# Minibinder interactions with muconolactone Delta-isomerase

The target was muconolactone Delta-isomerase from Actinomycetes, an enzyme of aromatic compound breakdown. Its binding site consisted of helical surfaces and the loops beside them.

Target sequence: MRFHVRMDVHLPPDLDPQTRDDLITTEKAYSQDLQRAGKWPHIWRIVGEYANFSVLDVESNDELHQILSALPLFPYMKIHVTPLATHPSDVNASP

Starting 64-residue minibinder: QYTLEQIDAIAEILARRALGPDLSPRVARRVRAFARRVFRELGGRVDRSFFRRVRAFIRRVAAE

The two are predicted to dock like this:
Amino acid sequence: MRFHVRMDVHLPPDLDPQTRDDLITTEKAYSQDLQRAGKWPHIWRIVGEYANFSVLDVESNDELHQILSALPLFPYMKIHVTPLATHPSDVNASP
Amino acid sequence: QYTLEQIDAIAEILARRALGPDLSPRVARRVRAFARRVFRELGGRVDRSFFRRVRAFIRRVAAE
Repeated sequence: MRFHVRMDVHLPPDLDPQTRDDLITTEKAYSQDLQRAGKWPHIWRIVGEYANFSVLDVESNDELHQILSALPLFPYMKIHVTPLATHPSDVNASP
Repeated sequence: QYTLEQIDAIAEILARRALGPDLSPRVARRVRAFARRVFRELGGRVDRSFFRRVRAFIRRVAAE
């Protein structure tokens, strides 16, 4: 099942710089592991914002929620989820 | 603020970065359990002390 996910990050300005760097580094590694596993096939920087547009490919709503809620930066994130279906105009959807 | 699921995720990432991607289930369980303990002892904070203590534990496990 595929989901479009927008993640906006709002770190507290008084967050300890070393803690901030550790959380960011851990988040990057977490996302990269899921990308390599095929569960997070796309991630793009939203130009000019500390935010991303992503596509996740998972087996259920519960799996998606578990992945998102376990993100190290989740307490500082606003997340918008749009479920996706196959579009009939997709060249890969046509026999 | 932080959940135990987030603590487990952070602990596993720190362990895999230090010990390699083929982390044994036993070592993973030990690191998760220790990270949860540190989290509770710090009153639910994920701060500099949390990362320092969890990394120090992983180094001790690596030396066994």

One side of the site ran from target Asp16 to Asp33, and the other from target Gln66 to Tyr76. The binder's N-terminal loop lay against target Pro75, its helix 1 spanned target Thr26, Tyr30, Ala70 and Pro72, and its helix 3 met target Asp16, Gln18, Thr19, Asp22 and Leu23.

All structures and binding outcomes here were computational predictions, and none was measured in the lab. Each mutant was compared with the parent sequence, meaning the best design up to that point. Residues belong to the binder unless marked as the target's.

## The N-terminal loop and the start of helix 1

The mutant p.Ile10Tyr/p.Leu14Gln/p.Asp47Asn was a far poorer predicted binder than the starting design. Ile10 had rested against target Thr26 and Pro72, while Leu14 and the loop residue Asp47 only grazed the target. The mutant could not be placed reliably. Tyrosine may have been too bulky, or glutamine may have unsettled helix 1, but their effects could not be separated.

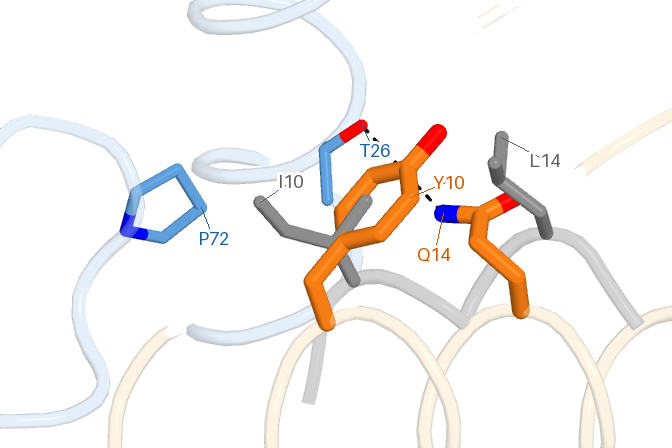
The substitutions p.Ile10Tyr/p.Leu14Gln near target Thr26 and Pro72, with old side chains gray, new ones orange and target residues blue. Throughout, dashed lines are the polar contacts of just the one model drawn; only those that persist from model to model count as bonds in the text.

With p.Thr3Asn/p.Ala9Thr, the design became a far better predicted binder, and both substitutions entered the parent sequence. In the loop, Asn3 turned a glancing contact with target Ser69 into a hydrogen bond to its backbone. Thr9 kept alanine's contact with target Tyr30, reached target Pro72 and hydrogen-bonded to the backbone of target Ala70. Tyr2 also gained a hydrogen bond to target Tyr76. Short polar side chains probably suited this exposed backbone, though neither substitution could be credited alone.

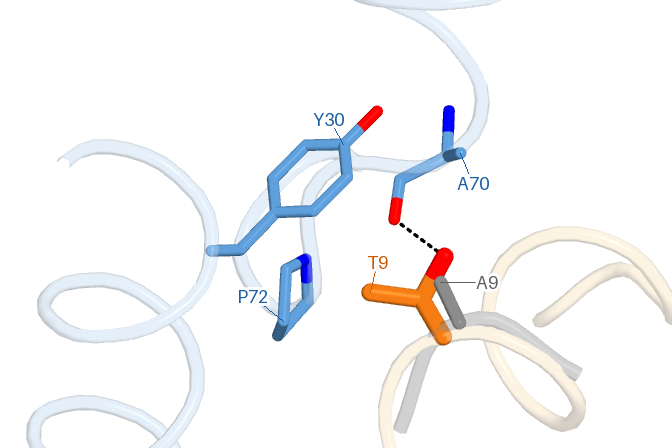
The substitution p.Ala9Thr with target Tyr30, Ala70 and Pro72.

At the same positions, p.Asn3His/p.Thr9Lys gave a poorer predicted binder. His3 made no lasting contact, and Lys9 retained only target Tyr30. Both positions lost their hydrogen bonds to the target backbone, suggesting that polarity helped only with a suitable length and shape.

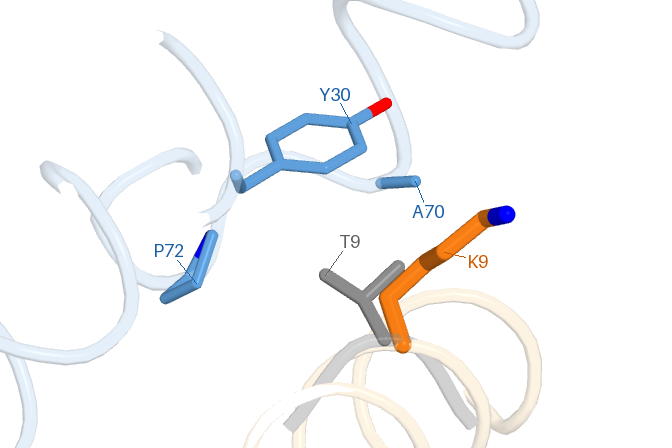
The substitution p.Thr9Lys with target Tyr30, Ala70 and Pro72.

The mutant p.Gln6Ile/p.Phe51His was a much poorer predicted binder, with no dependable binding arrangement. Gln6 had hydrogen-bonded to the backbone of target Leu71, which an isoleucine side chain cannot do. In helix 3, Phe51 had covered target Asp22 and Leu23, a role that the smaller, more polar histidine may have filled less well.

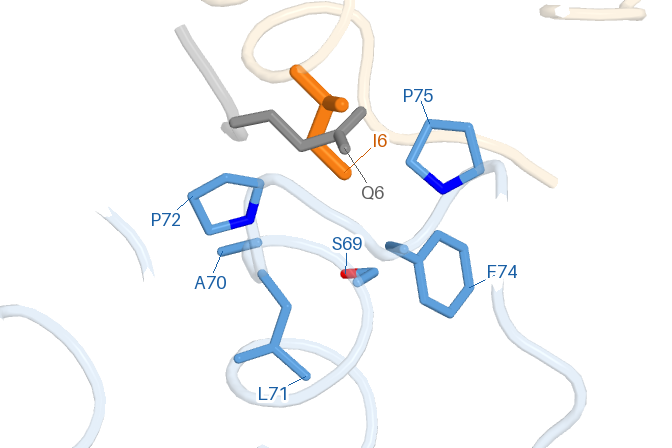
The substitution p.Gln6Ile beside target Ala70, Leu71 and Pro75.

Introducing p.Tyr2Phe/p.Gln6Asn produced a far better predicted binder, which became the parent sequence. Phe2 gave up the hydrogen bond to target Tyr76 but lay against target Leu23 as well as Pro75 and Tyr76. The shorter Asn6 bonded to the target backbone at Ser69 instead of Leu71, and Ile10 regained an earlier contact with target Thr26. Together, the two trimmed side chains may have let this end sit more snugly.

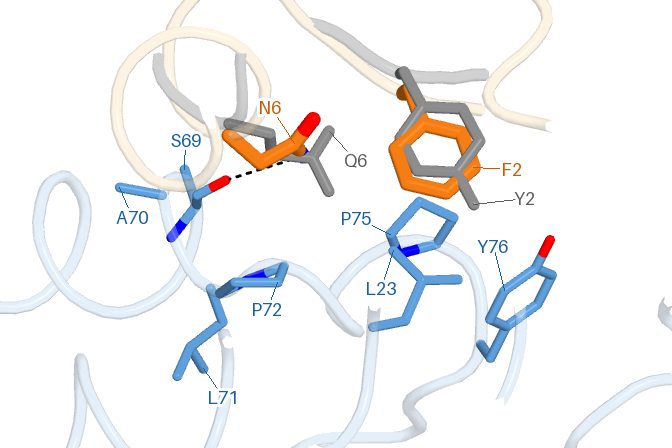
The substitutions p.Tyr2Phe/p.Gln6Asn among target Leu23, Ser69, Leu71, Pro75 and Tyr76.

## The aromatic patch and the acidic edges

The mutant p.Phe2Ser/p.Arg17Leu/p.Arg48Trp was a far poorer predicted binder and had no trustworthy placement. Arg17 had only brushed target Thr25, but Arg48 in helix 3 had formed a salt bridge with target Asp16 and a hydrogen bond with target Gln18. Losing that charge, the Phe2 ring or both was the likely cause.

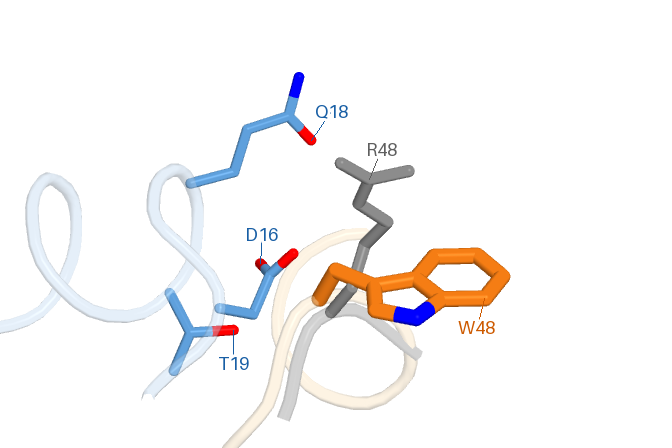
The substitution p.Arg48Trp, overlaid on the parent's pose, with target Asp16, Gln18 and Thr19.

The pair p.Phe2Val/p.Thr9Val made a poorer predicted binder. Val2 reached target Pro75 but fell short of target Leu23 and Tyr76. Val9, shaped like threonine, kept the nonpolar contacts but had no hydroxyl for the backbone of target Ala70. Asn6 also lost its bond to target Ser69, and any of these losses could have mattered.

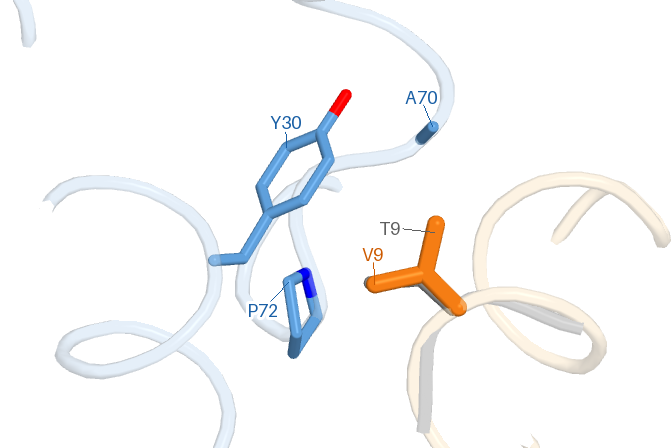
The substitution p.Thr9Val with target Tyr30, Ala70 and Pro72.

Combining p.Phe2Tyr/p.Arg48Gln gave a much poorer predicted binder. Tyr2 kept the ring's contacts and added a hydrogen bond to target Tyr76, while neutral Gln48 replaced the salt bridge to target Asp16 with a hydrogen bond. The missing charge was a plausible cause, although tyrosine may have contributed, and Asn6 and Ile10 also lost some packing.

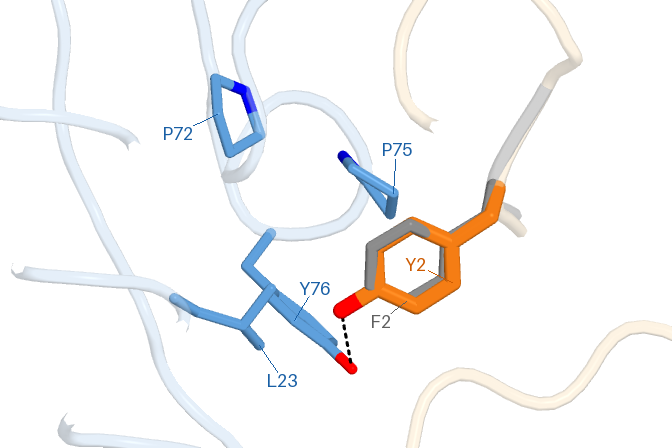
The substitution p.Phe2Tyr beside target Leu23, Pro75 and Tyr76.

The mutant p.Ile10Arg/p.Arg48Leu/p.Arg55Ala was a far poorer predicted binder whose position on the target remained uncertain. It removed the helix 3 charges that had paired with target Asp16 and Asp22. It also put a long, charged side chain where Ile10 had fitted against target Thr26 and Pro72. Each change could have been costly.

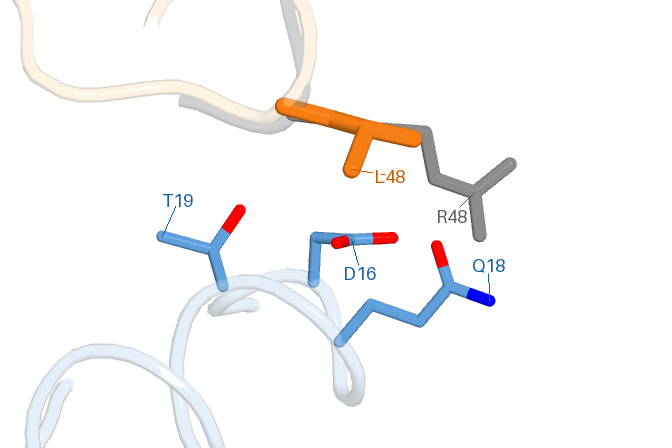
The substitution p.Arg48Leu, overlaid on the parent's pose, with target Asp16, Gln18 and Thr19.

With p.Asn3Thr/p.Glu12Arg, the design was a comparable predicted binder, and the parent sequence stayed. Thr3 lost the hydrogen bond to target Ser69, while Arg12 in helix 1 formed a salt bridge with target Asp33, where glutamate had lacked a steady partner. The effects may have cancelled, or both may have been small.

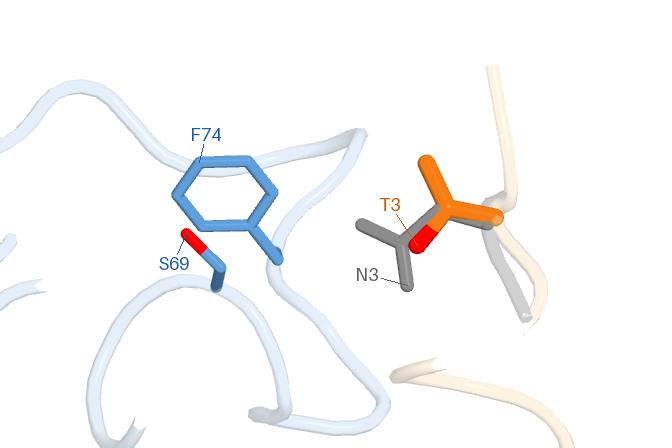
The substitution p.Asn3Thr near target Ser69 and Phe74.

## The packing faces of helices 1 and 3

The mutant p.Glu5Leu/p.Ile13Ala/p.Arg60Glu was a better predicted binder, and all three substitutions were carried forward. Leu5 lay against target Ser69 and Ala70, whereas glutamate had met only the latter. Ala13 kept target Thr26 but released target Ala29 and Tyr30, and Arg16 lost its salt bridge to target Asp33. Position 60 had no stable contact either way. Leucine's nonpolar surface may have helped, but the contacts did not fully explain the gain.

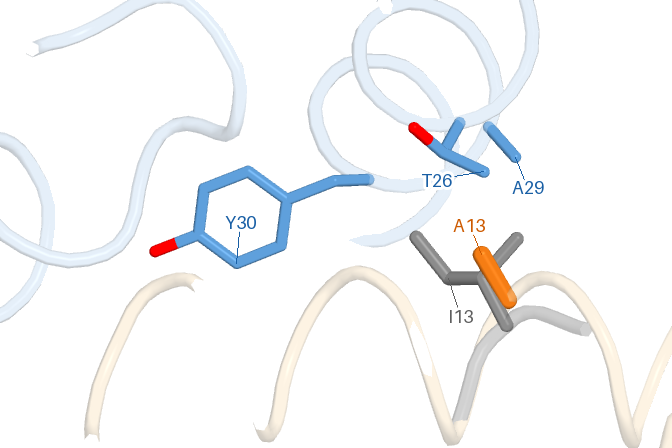
The substitution p.Ile13Ala facing target Thr26, Ala29 and Tyr30.

Introducing p.Val46His/p.Phe51Asn yielded a far poorer predicted binder. His46, in a loop, settled against target Leu23, but Asn51 only skimmed target Thr19 and Asp22. Ile10 and Leu14 also came away from target Thr26. As with histidine earlier, a smaller polar residue seemed a poor stand-in for Phe51, although neither was tested alone.

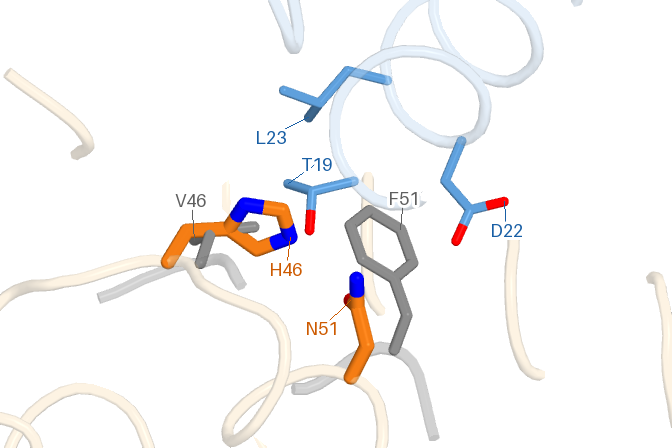
The substitutions p.Val46His/p.Phe51Asn with target Thr19, Asp22 and Leu23.

The pair p.Phe2Tyr/p.Ala13Pro made a much poorer predicted binder. Tyr2 lost contact with target Tyr76, while Pro13 added target Ala29 and Asn6 gained hydrogen bonds to the target backbone. Proline lacks the amide hydrogen that a helix needs, so strain in helix 1 may have outweighed the new contacts, possibly compounded by the tyrosine.

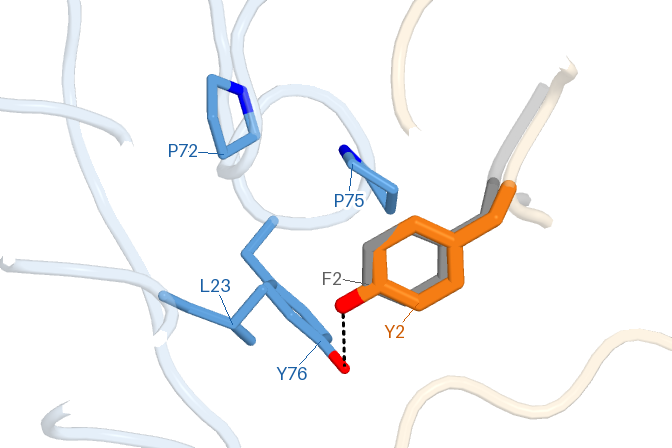
The substitution p.Phe2Tyr with target Leu23, Pro72, Pro75 and Tyr76.

Restoring two starting residues through p.Leu5Glu/p.Asn6Gln gave a poorer predicted binder. Glu5 no longer touched target Ser69. Gln6 reached target Pro75 and the backbone of target Leu71, whereas Asn6 in this parent simply rested on target Ala70. The added contacts evidently did not compensate, consistent with the earlier gains that included Leu5 and Asn6.

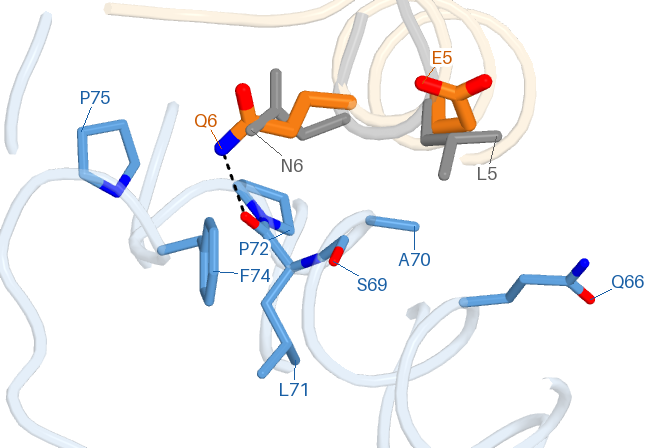
The substitutions p.Leu5Glu/p.Asn6Gln beside target Ser69, Ala70, Leu71 and Pro75.

## The charged rim and the centre of the interface

The mutant p.Gln1Met/p.Arg55Lys was about as good a predicted binder as the parent sequence and was not kept. Either residue at position 1 only grazed target Pro75. Lys55 preserved the salt bridge to target Asp22, suggesting that either positive side chain could serve.

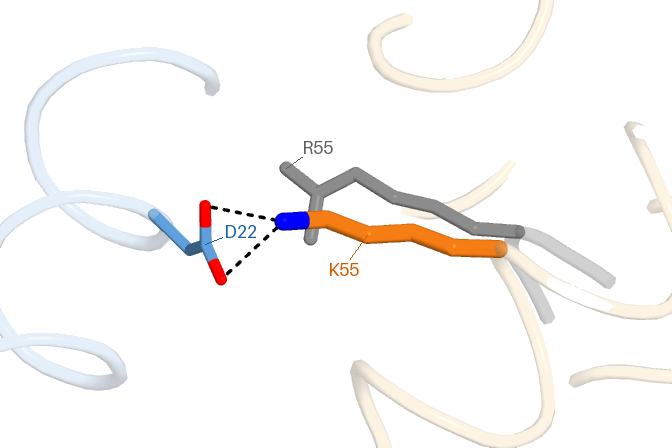
The substitution p.Arg55Lys opposite target Asp22.

With p.Leu5Met/p.Ile10Ala/p.Arg16Glu, the design became a far poorer predicted binder. Ala10 kept target Thr26 but lost target Pro72, and neither Met5 nor Glu16 held a contact. The binder shifted, pulling Phe2 off target Leu23, Pro75 and Tyr76. Lost bulk at position 10 may have unseated helix 1, and Glu16 may have been repelled by target Asp33.

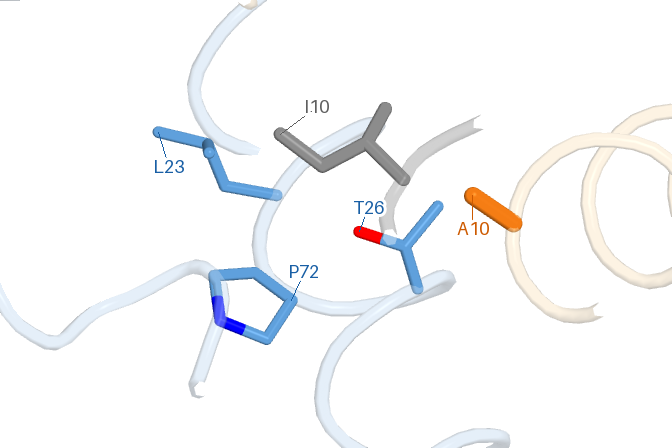
The substitution p.Ile10Ala among target Leu23, Thr26 and Pro72.

The helix 1 mutant p.Asn6Thr/p.Thr9Ile/p.Ala13Val was a poorer predicted binder. Thr6 gained hydrogen bonds to the backbone of target Ser69 and Ala70, and Val13 reached target Ala29. Ile9, however, lost threonine's bond to target Ala70 and its contact with target Pro72. This fitted a preference for Thr9, though the accompanying substitutions left the cause open.

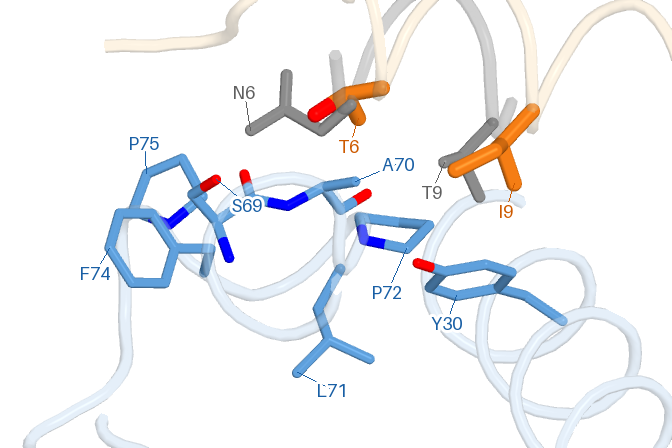
The substitutions p.Asn6Thr/p.Thr9Ile with target Tyr30, Ser69, Ala70 and Pro72.

The pair p.Arg17Glu/p.Ala62Lys gave an essentially equivalent predicted binder and was not adopted. Position 17 still only brushed target Thr25, and position 62 in helix 3 still had no lasting contact. Charge probably mattered little at these outlying positions.

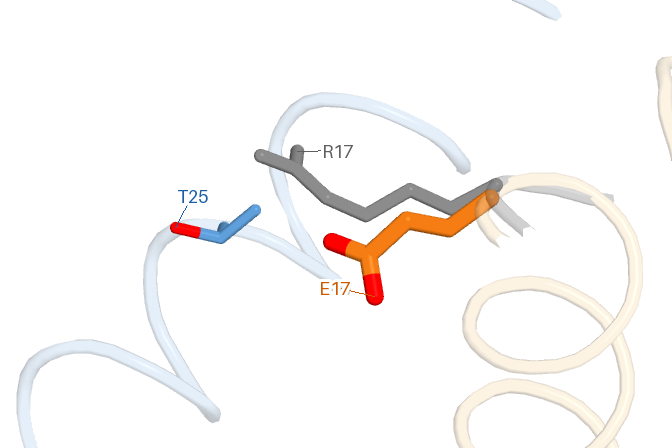
The substitution p.Arg17Glu near target Thr25.

## The whole interface

The best design carried p.Tyr2Phe/p.Thr3Asn/p.Glu5Leu/p.Gln6Asn/p.Ala9Thr/p.Ile13Ala/p.Arg60Glu. It was a far better predicted binder than the starting design, and its interface was modelled with confidence.

Final sequence: QFNLLNIDTIAEALARRALGPDLSPRVARRVRAFARRVFRELGGRVDRSFFRRVRAFIREVAAE

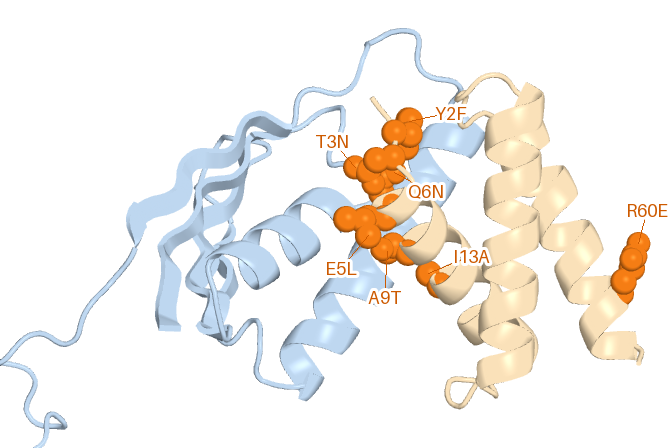
The final complex, with the target pale blue, the binder pale orange and side chains that differ from the start as orange spheres.

Because substitutions came in groups, preferences at single positions remained inferences. At the N-terminal end, the predictions favored phenylalanine at position 2 against target Leu23, Pro75 and Tyr76, and leucine at position 5 over target Ser69 and Ala70. They favored short polar side chains near that same target backbone: Asn3, Asn6 and Thr9, the last combining a hydrogen bond with packing against target Tyr30 and Pro72. Nonpolar Ile10, Ala13 and Leu14 covered target Thr26. On helix 3, the favored arrangement was Phe51 against target Asp22 and Leu23, Arg48 opposite target Asp16, and arginine or lysine at position 55 opposite target Asp22.

The predictions disfavored designs with a small residue or tyrosine at position 2, a replacement for Thr9, or a tiny, aromatic or charged residue at position 10. They also weighed against designs with proline in helix 1, a neutral residue at position 48 or a polar one at position 51.